Mutational analysis of a nanobody designed against a DUF4160 domain-containing protein

The target was a DUF4160 domain-containing protein from Bacillota.

Target sequence: MPELCRFYNIVIKMIYSDNGQHNKPHFHVYYAEFEASVGVDGELLAGSLPVKQLKLVQAWAAIHEEELYKAWNMAVKNVPFGKIEPLR

Starting nanobody (VHH), numbered sequentially along the chain: EVQLVESGGGLVQPGGSLRLSCAASGFTLREFGMSWVRQAPGKGLEWVSYISAIDGYTNYADSVKGRFTISRDNSKNTLYLQMNSLRAEDTASYYCARGPYEYGNFGVWGQGTLVTVSS

Modelled complex:
């Protein structure tokens, strides 16, 4: 699962293949022992994150919404996608 | 207080089976990725298996693939490792841990349970 970006020890990845498991564009988030699936719209879909890290991820997703939709569309077609700028 | 307690280890003959349990307290097991790791006598830690909190995806080390099965019972807040076709090289202390192996970020560990595979 390729990495989209990382910031403040948060790692964000996106699934390559279109397996149809989730109904909406989303990405995976890893922080310490926590892991979660988060929608491009910021919804926590599965797993867990500490409140601070979830807020940081949601802010980042809001800033990069168009890039995330593009990455999702490429990932579901199994086409390589570029990295996204980290939250500063 | 967050705790993990392993049980179910013991002495077993080659080709035998054991089921390890890992009782979790102080947190909801299904909200975290969970791993089994083992340490053979005099050796370093070896990752064994993982189950994802995101989608329930499971993964195994090549050395145990096809013989071991990770699972969990969310109603009992317990993680399991079913070990079949045991071999002498499976002799180790087995630990459950909270977190995915990929990032080396196990925040909580159990005390371990010893499995000895011997004739």
């Amino acid at each position: 699962m390729p990495e989209l970006c990382r910031f403040y020890n948060i790692v964000i990845k996106m699934i390559y293949s279109d397996n149809g498991q989730h109904n909406k564009p989303h990405f995976h988030v890893y922080y310490a022992e926590f892991e979660a699936s988060v929608g491009v719209d910021g919804e926590l879909l599965a797993g867990s994150l500490p409140v601070k890290q979830l807020k940081l991820v949601q802010a980042w997703a809001a800033i990069h919404e168009e890039e995330l939709y593009k990455a999702w569309n490429m990932a579901v077609k199994n086409v390589p996608f570029g990295k996204i700028e980290p939250l500063r | 207080e967050v705790q993990l307690v392993e049980s179910g280890g013991g002495l077993v003959q080659p080709g035998g089976s054991l089921r390890l349990s890992c009782a979790a307290s102080g947190f909801t097991l299904r909200e975290f990725g969970m791993s089994w790791v083992r340490q053979a006598p005099g050796k370093g830690l070896e990752w064994v298996s993982y189950i994802s909190a995101i989608d329930g995806y499971t993964n195994y080390a090549d050395s145990v693939k096809g013989r071991f099965t990770i699972s969990r019972d969310n109603s009992k807040n317990t993680l399991y490792l079913q070990m079949n076709s045991l071999r002498a090289e499976d002799t180790a202390s087995y630990y459950c841990a909270r977190g995915p192996y990929e990032y080396g970020n196990f925040g909580v560990w159990g005390q371990g349970t010893l499995v000895t595979v011997s004739s």

All structures and binding changes below were predicted by computation rather than measured.

The first mutant was Phe32Tyr/Gly33Ile, in the binder's CDR1. Phe32 had packed against target Phe34, while Gly33 only grazed target Glu35. Predicted recognition of the target was poorer than in the starting design. No reliable bound structure emerged. The added hydroxyl or the branched side chain may have crowded the interface, but their effects could not be separated.

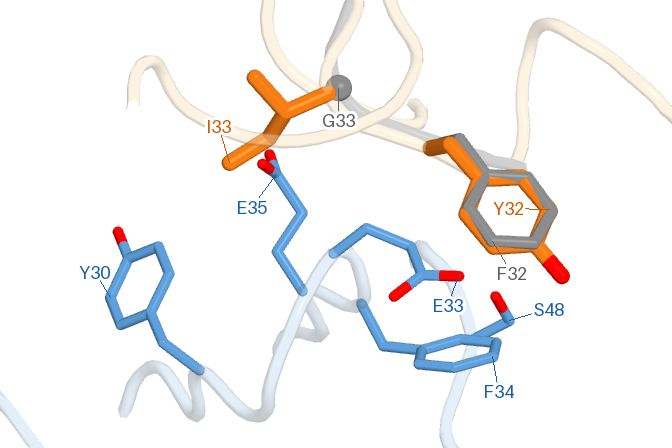
Phe32Tyr/Gly33Ile overlaid on the earlier pose near target Glu33, Phe34 and Glu35, with old side chains in gray, new ones in orange and target residues in blue. Here and below, any dashes link polar atoms that lie close in one sampled model; the text counts only contacts that most of the models share.

Ala53Lys changed a CDR2 residue that lay against target Glu35 and hydrogen-bonded to it through the backbone. Introducing it lowered predicted affinity. The mutant could not be placed with confidence. Although lysine complements glutamate in charge, its length probably did not suit such a close approach.

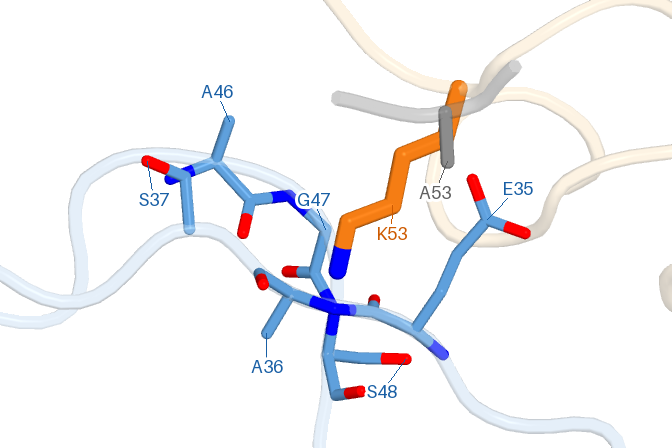
Ala53Lys overlaid on the earlier pose near target Glu35, Ala46 and Gly47.

Ile54Arg replaced the neighboring CDR2 residue, which packed on target strand residues His28, Glu35, Ala36 and Ser37. The computed verdict was an impaired binder. Its pose was uncertain, and a long, charged side chain was presumably a poor substitute for compact hydrophobic packing.

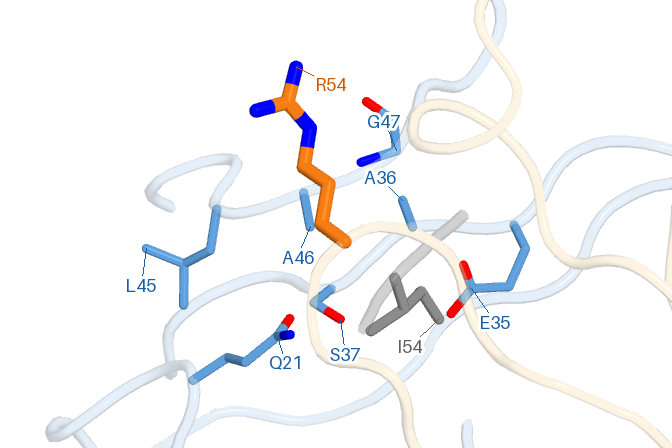
Ile54Arg with target Gln21, Glu35, Ala36 and Ser37.

Ser52Thr added a methyl group to a CDR2 residue that hydrogen-bonded to target Glu35. After this mutation, the binder was predicted to hold the target more loosely. No dependable pose was obtained. Threonine retains a hydroxyl, so its branching may have disturbed the bond's geometry.

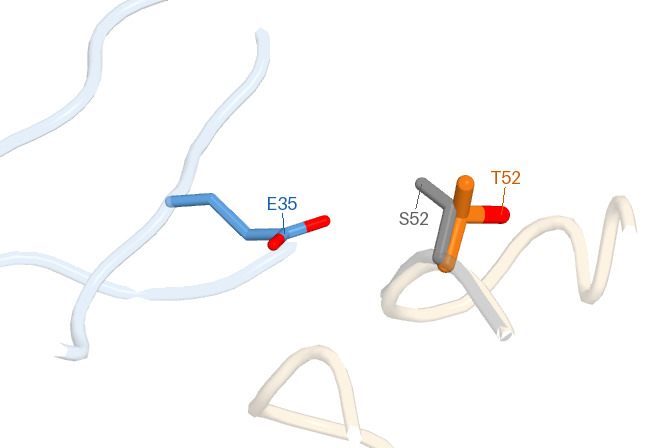
Ser52Thr overlaid on the earlier pose beside target Glu35.

Glu31Leu altered a CDR1 residue whose backbone hydrogen-bonded to target Ser48. The mutant looked like a better binder in the model and became the working design. Leu31 kept that bond and also packed against target Gly47. A glycine leaves the loop backbone exposed, which probably offered a better resting place for a nonpolar side chain than for a carboxylate.

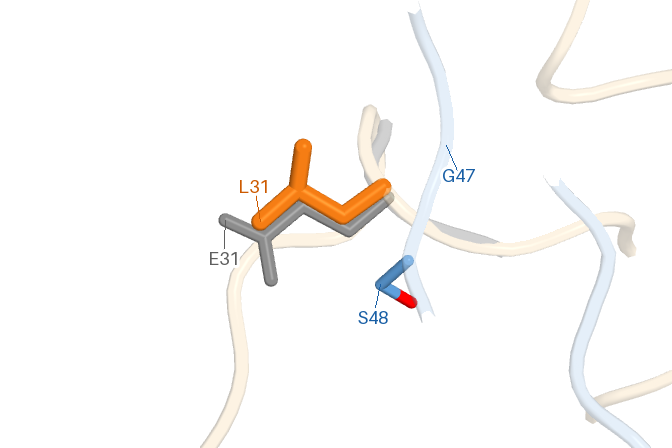
Glu31Leu with target Gly47 and Ser48.

Pro100Asn, in CDR3, replaced a proline that rested on target Glu33. Predicted recognition improved over the working design, and the mutation was carried forward. Asn100 made only glancing contact with target Tyr30 and Glu35, so the contacts did not explain the gain. Removing proline frees a backbone NH and relaxes the loop, which may have helped.

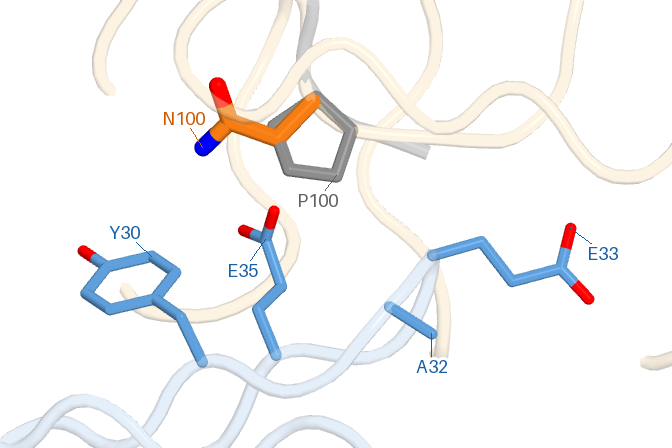
Pro100Asn with target Tyr30, Ala32, Glu33 and Glu35.

Ala53Leu enlarged the CDR2 alanine that packed on and hydrogen-bonded to target Glu35. Introducing it sharply lowered predicted affinity. Leu53 touched target Glu35 and Gly47 but lacked the backbone hydrogen bond. Binder Tyr103 gained contact with target Val11, while binder Leu31 lost its packing on Gly47 and its bonds to Ser48. Leucine appeared to displace CDR1 from that loop, and together with the lysine result this suggested little spare room at position 53.

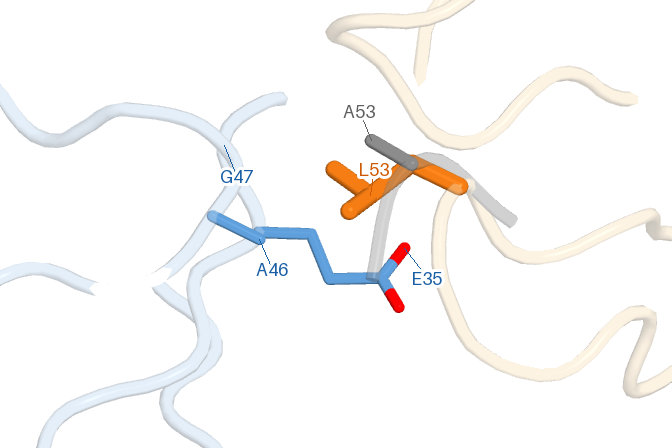
Ala53Leu with target Glu35, Ala46 and Gly47.

Ile54Phe put an aromatic ring in place of the isoleucine, which by then contacted target His28, Tyr30, Glu35, Ala36 and Ser37. The computed verdict was a severely impaired binder. Phe54 kept these contacts except for Ser37. Binder Tyr50 gained packing on target Glu35, but binder Ser52 lost its hydrogen bond to that residue. The bulkier ring probably shifted CDR2 out of its bonding position.

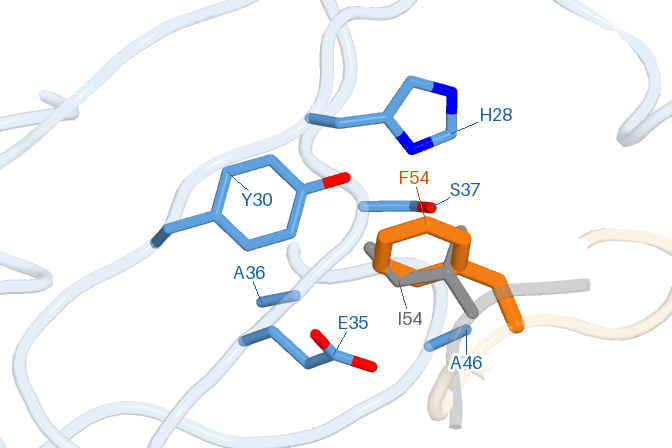
Ile54Phe with target His28, Tyr30, Glu35, Ala36 and Ser37.

Tyr50Pro/Tyr103Phe changed CDR2 and CDR3 together. Tyr50 had hydrogen-bonded to target Glu35, while Tyr103 had hydrogen-bonded to target Lys13 and packed against Lys13 and Tyr30. The mutant was predicted to hold the target more tightly and became the working design. Pro50 made no persistent contact, and Phe103 lay against target Val11, Lys13 and Tyr30. Binder Asn100 now packed on Tyr30 and hydrogen-bonded to the target backbone at Ala32 and Glu33. Closer seating of CDR3 on this largely nonpolar patch may have outweighed the lost tyrosine bonds, although neither mutation could be credited alone.

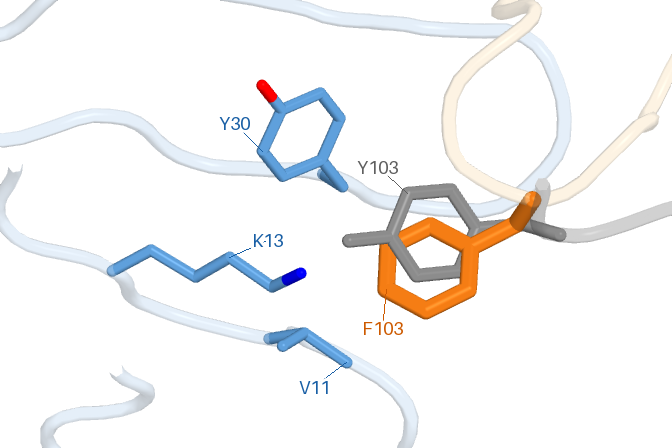
Tyr103Phe with target Val11, Lys13 and Tyr30.

Ile54Leu exchanged the CDR2 residue covering target His28, Tyr30, Glu35 and Ala36 for its isomer. In the model, this looked like a much worse binder than the working design. No trustworthy pose was found. Since arginine, phenylalanine and leucine had all fared poorly, the site seemed to require isoleucine's β-branched shape as well as its hydrophobicity.

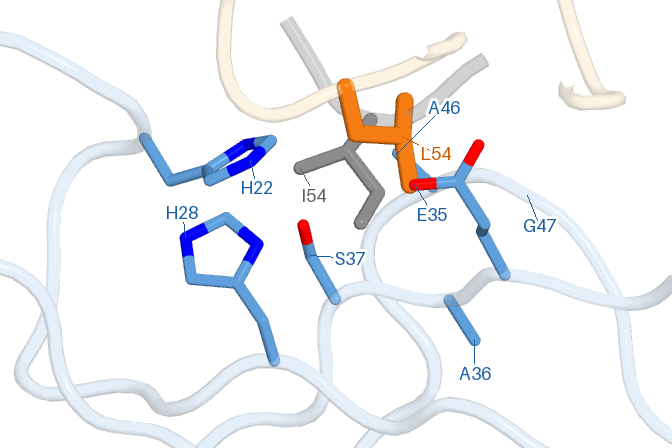
Ile54Leu with target His28, Glu35, Ala36 and Ser37.

Tyr101Leu/Val108Thr altered CDR3 residues that only brushed target Glu35 and Glu33, respectively. Predicted recognition was poorer than in the working design. Leu101 had no stable contact, and Thr108 remained marginal to Glu33. Elsewhere, binder Leu31 left target Gly47, and binder Asn100 lost its packing on Tyr30 and its bond to the Ala32 backbone. Either original residue might have helped position the loops.

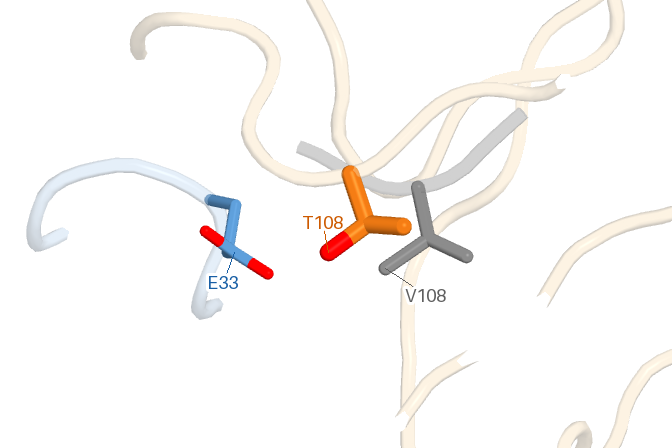
Val108Thr with target Glu33.

Gly99Leu added a side chain where CDR3 passed lightly over target Glu33 and Glu35. Introducing it greatly lowered predicted affinity. The complex could not be modelled with confidence. Glycine may have been needed for clearance, or for a backbone conformation that leucine adopts less readily.

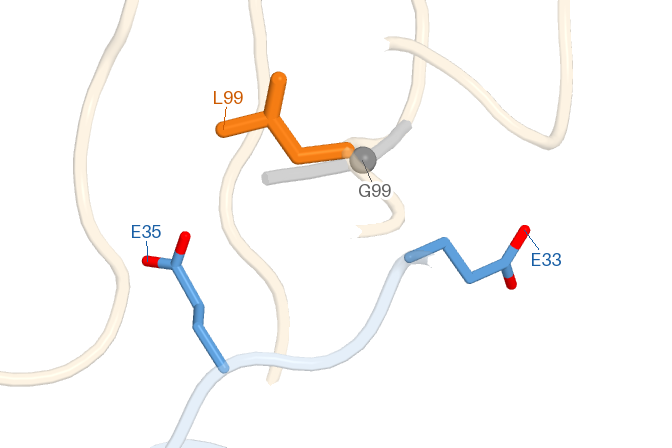
Gly99Leu overlaid on the earlier pose near target Glu33 and Glu35.

Arg98Tyr/Phe103Val replaced the CDR3 arginine that formed a salt bridge with target Glu33 and the ring that packed on target Val11, Lys13 and Tyr30. The computed verdict was a strongly impaired binder. No reliable pose remained. Losing the charge pair, shrinking the hydrophobic contact, or both could have been responsible.

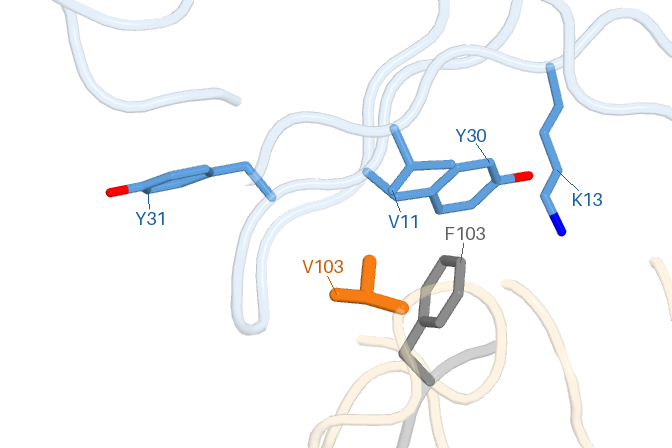
Phe103Val with target Val11, Lys13, Tyr30 and Tyr31.

Tyr101Arg placed a positive charge at the CDR3 position that grazed target Glu35. The binder was then predicted to hold the target far more loosely. Arg101 found no lasting partner. Binder Asn100 lost its packing and backbone bond with target Glu33, and binder Leu31 again left Gly47. These indirect losses resembled those of the mutant containing Leu101, suggesting that the tyrosine supported the loop arrangement.

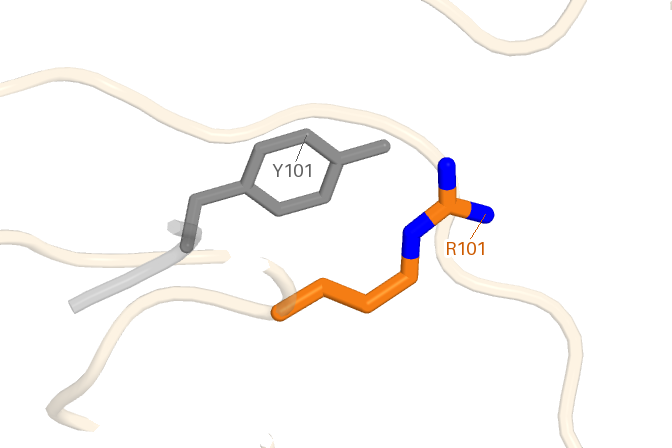
Tyr101Arg, with no target residue close enough to be drawn.

Tyr57Ser shortened a CDR2 residue that had no persistent contact with the target. The mutant looked like a better binder in the model and became the working design. Ser57 made no regular contact either, so direct interactions did not account for the gain.

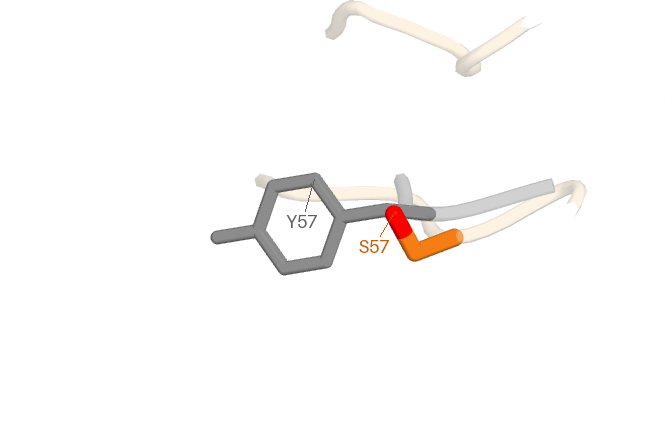
Tyr57Ser, with no target residue near enough to be shown.

Tyr101Arg was then tested in the Ser57 background, where Tyr101 still only skimmed target Glu35. Predicted recognition was poorer than in the working design. The Arg101 backbone hydrogen-bonded to Glu35, but binder Asn100 lost a bond to the target Phe34 backbone and binder Phe103 lost its packing on Lys13. The penalty was smaller than before, yet again pointed to a structural role for the tyrosine.

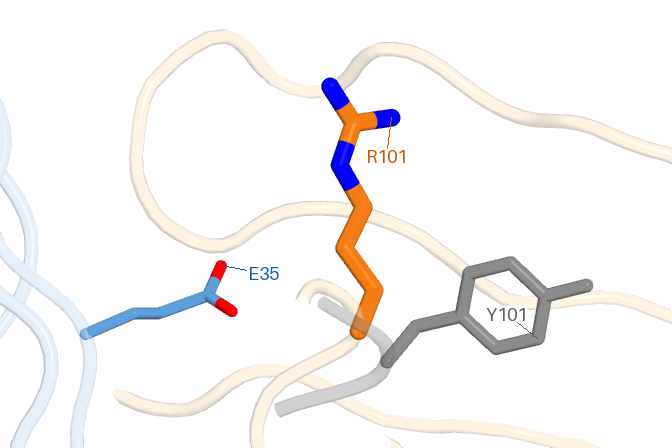
Tyr101Arg with target Glu35.

Arg98Gly removed the CDR3 side chain that formed the salt bridge with target Glu33. Introducing it lowered predicted affinity. Gly98 had no sustained contact, and binder Leu31 lost its main-chain pairing with target Ser48. This single mutation supported a contribution from the salt bridge, though added loop flexibility may also have mattered.

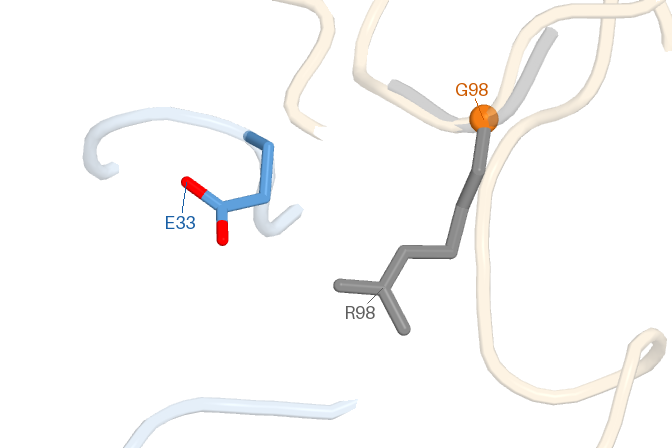
Arg98Gly with target Glu33.

The best design overall carried Glu31Leu/Tyr50Pro/Tyr57Ser/Pro100Asn/Tyr103Phe. It was predicted to bind far better than the starting nanobody, and its interface was modelled with confidence.

Final sequence: EVQLVESGGGLVQPGGSLRLSCAASGFTLRLFGMSWVRQAPGKGLEWVSPISAIDGSTNYADSVKGRFTISRDNSKNTLYLQMNSLRAEDTASYYCARGNYEFGNFGVWGQGTLVTVSS

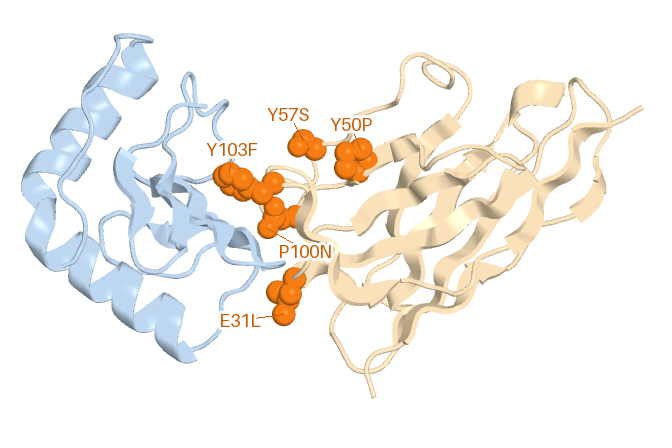
The final complex, with the target in pale blue, the binder in pale orange and side chains that differ from the start as orange spheres.

The predictions favored a binder that engaged the target stretch from Tyr30 to Ala36 with both CDR2 and CDR3. In CDR2, this meant a small hydroxyl at Ser52 and a minimal side chain at Ala53, both bonding to target Glu35, with β-branched Ile54 over His28, Tyr30, Glu35 and Ala36. In CDR3, it meant positively charged Arg98 opposite target Glu33, a compact amide at Asn100 bonding to the backbone of Ala32 through Phe34, and aromatic Phe103 on Val11, Lys13 and Tyr30. In CDR1, nonpolar Leu31 was preferred at target Gly47 and Ser48, beside binder Phe32 on target Phe34. The final model also paired binder Glu102 with target Lys13, Asn105 with Ala32, Gly107 with Glu33 and Asp55 with Gln21, although these positions were not varied.

The predictions disfavored enlarging binder positions 52, 53 and 99, reshaping Ile54, removing Arg98, and replacing Tyr101 despite its slight direct contact. Positive charges placed near target Glu35 at binder positions 53, 54 or 101 brought no predicted benefit. Close fit and preserved loop geometry appeared to matter more to this target than added bulk or charge.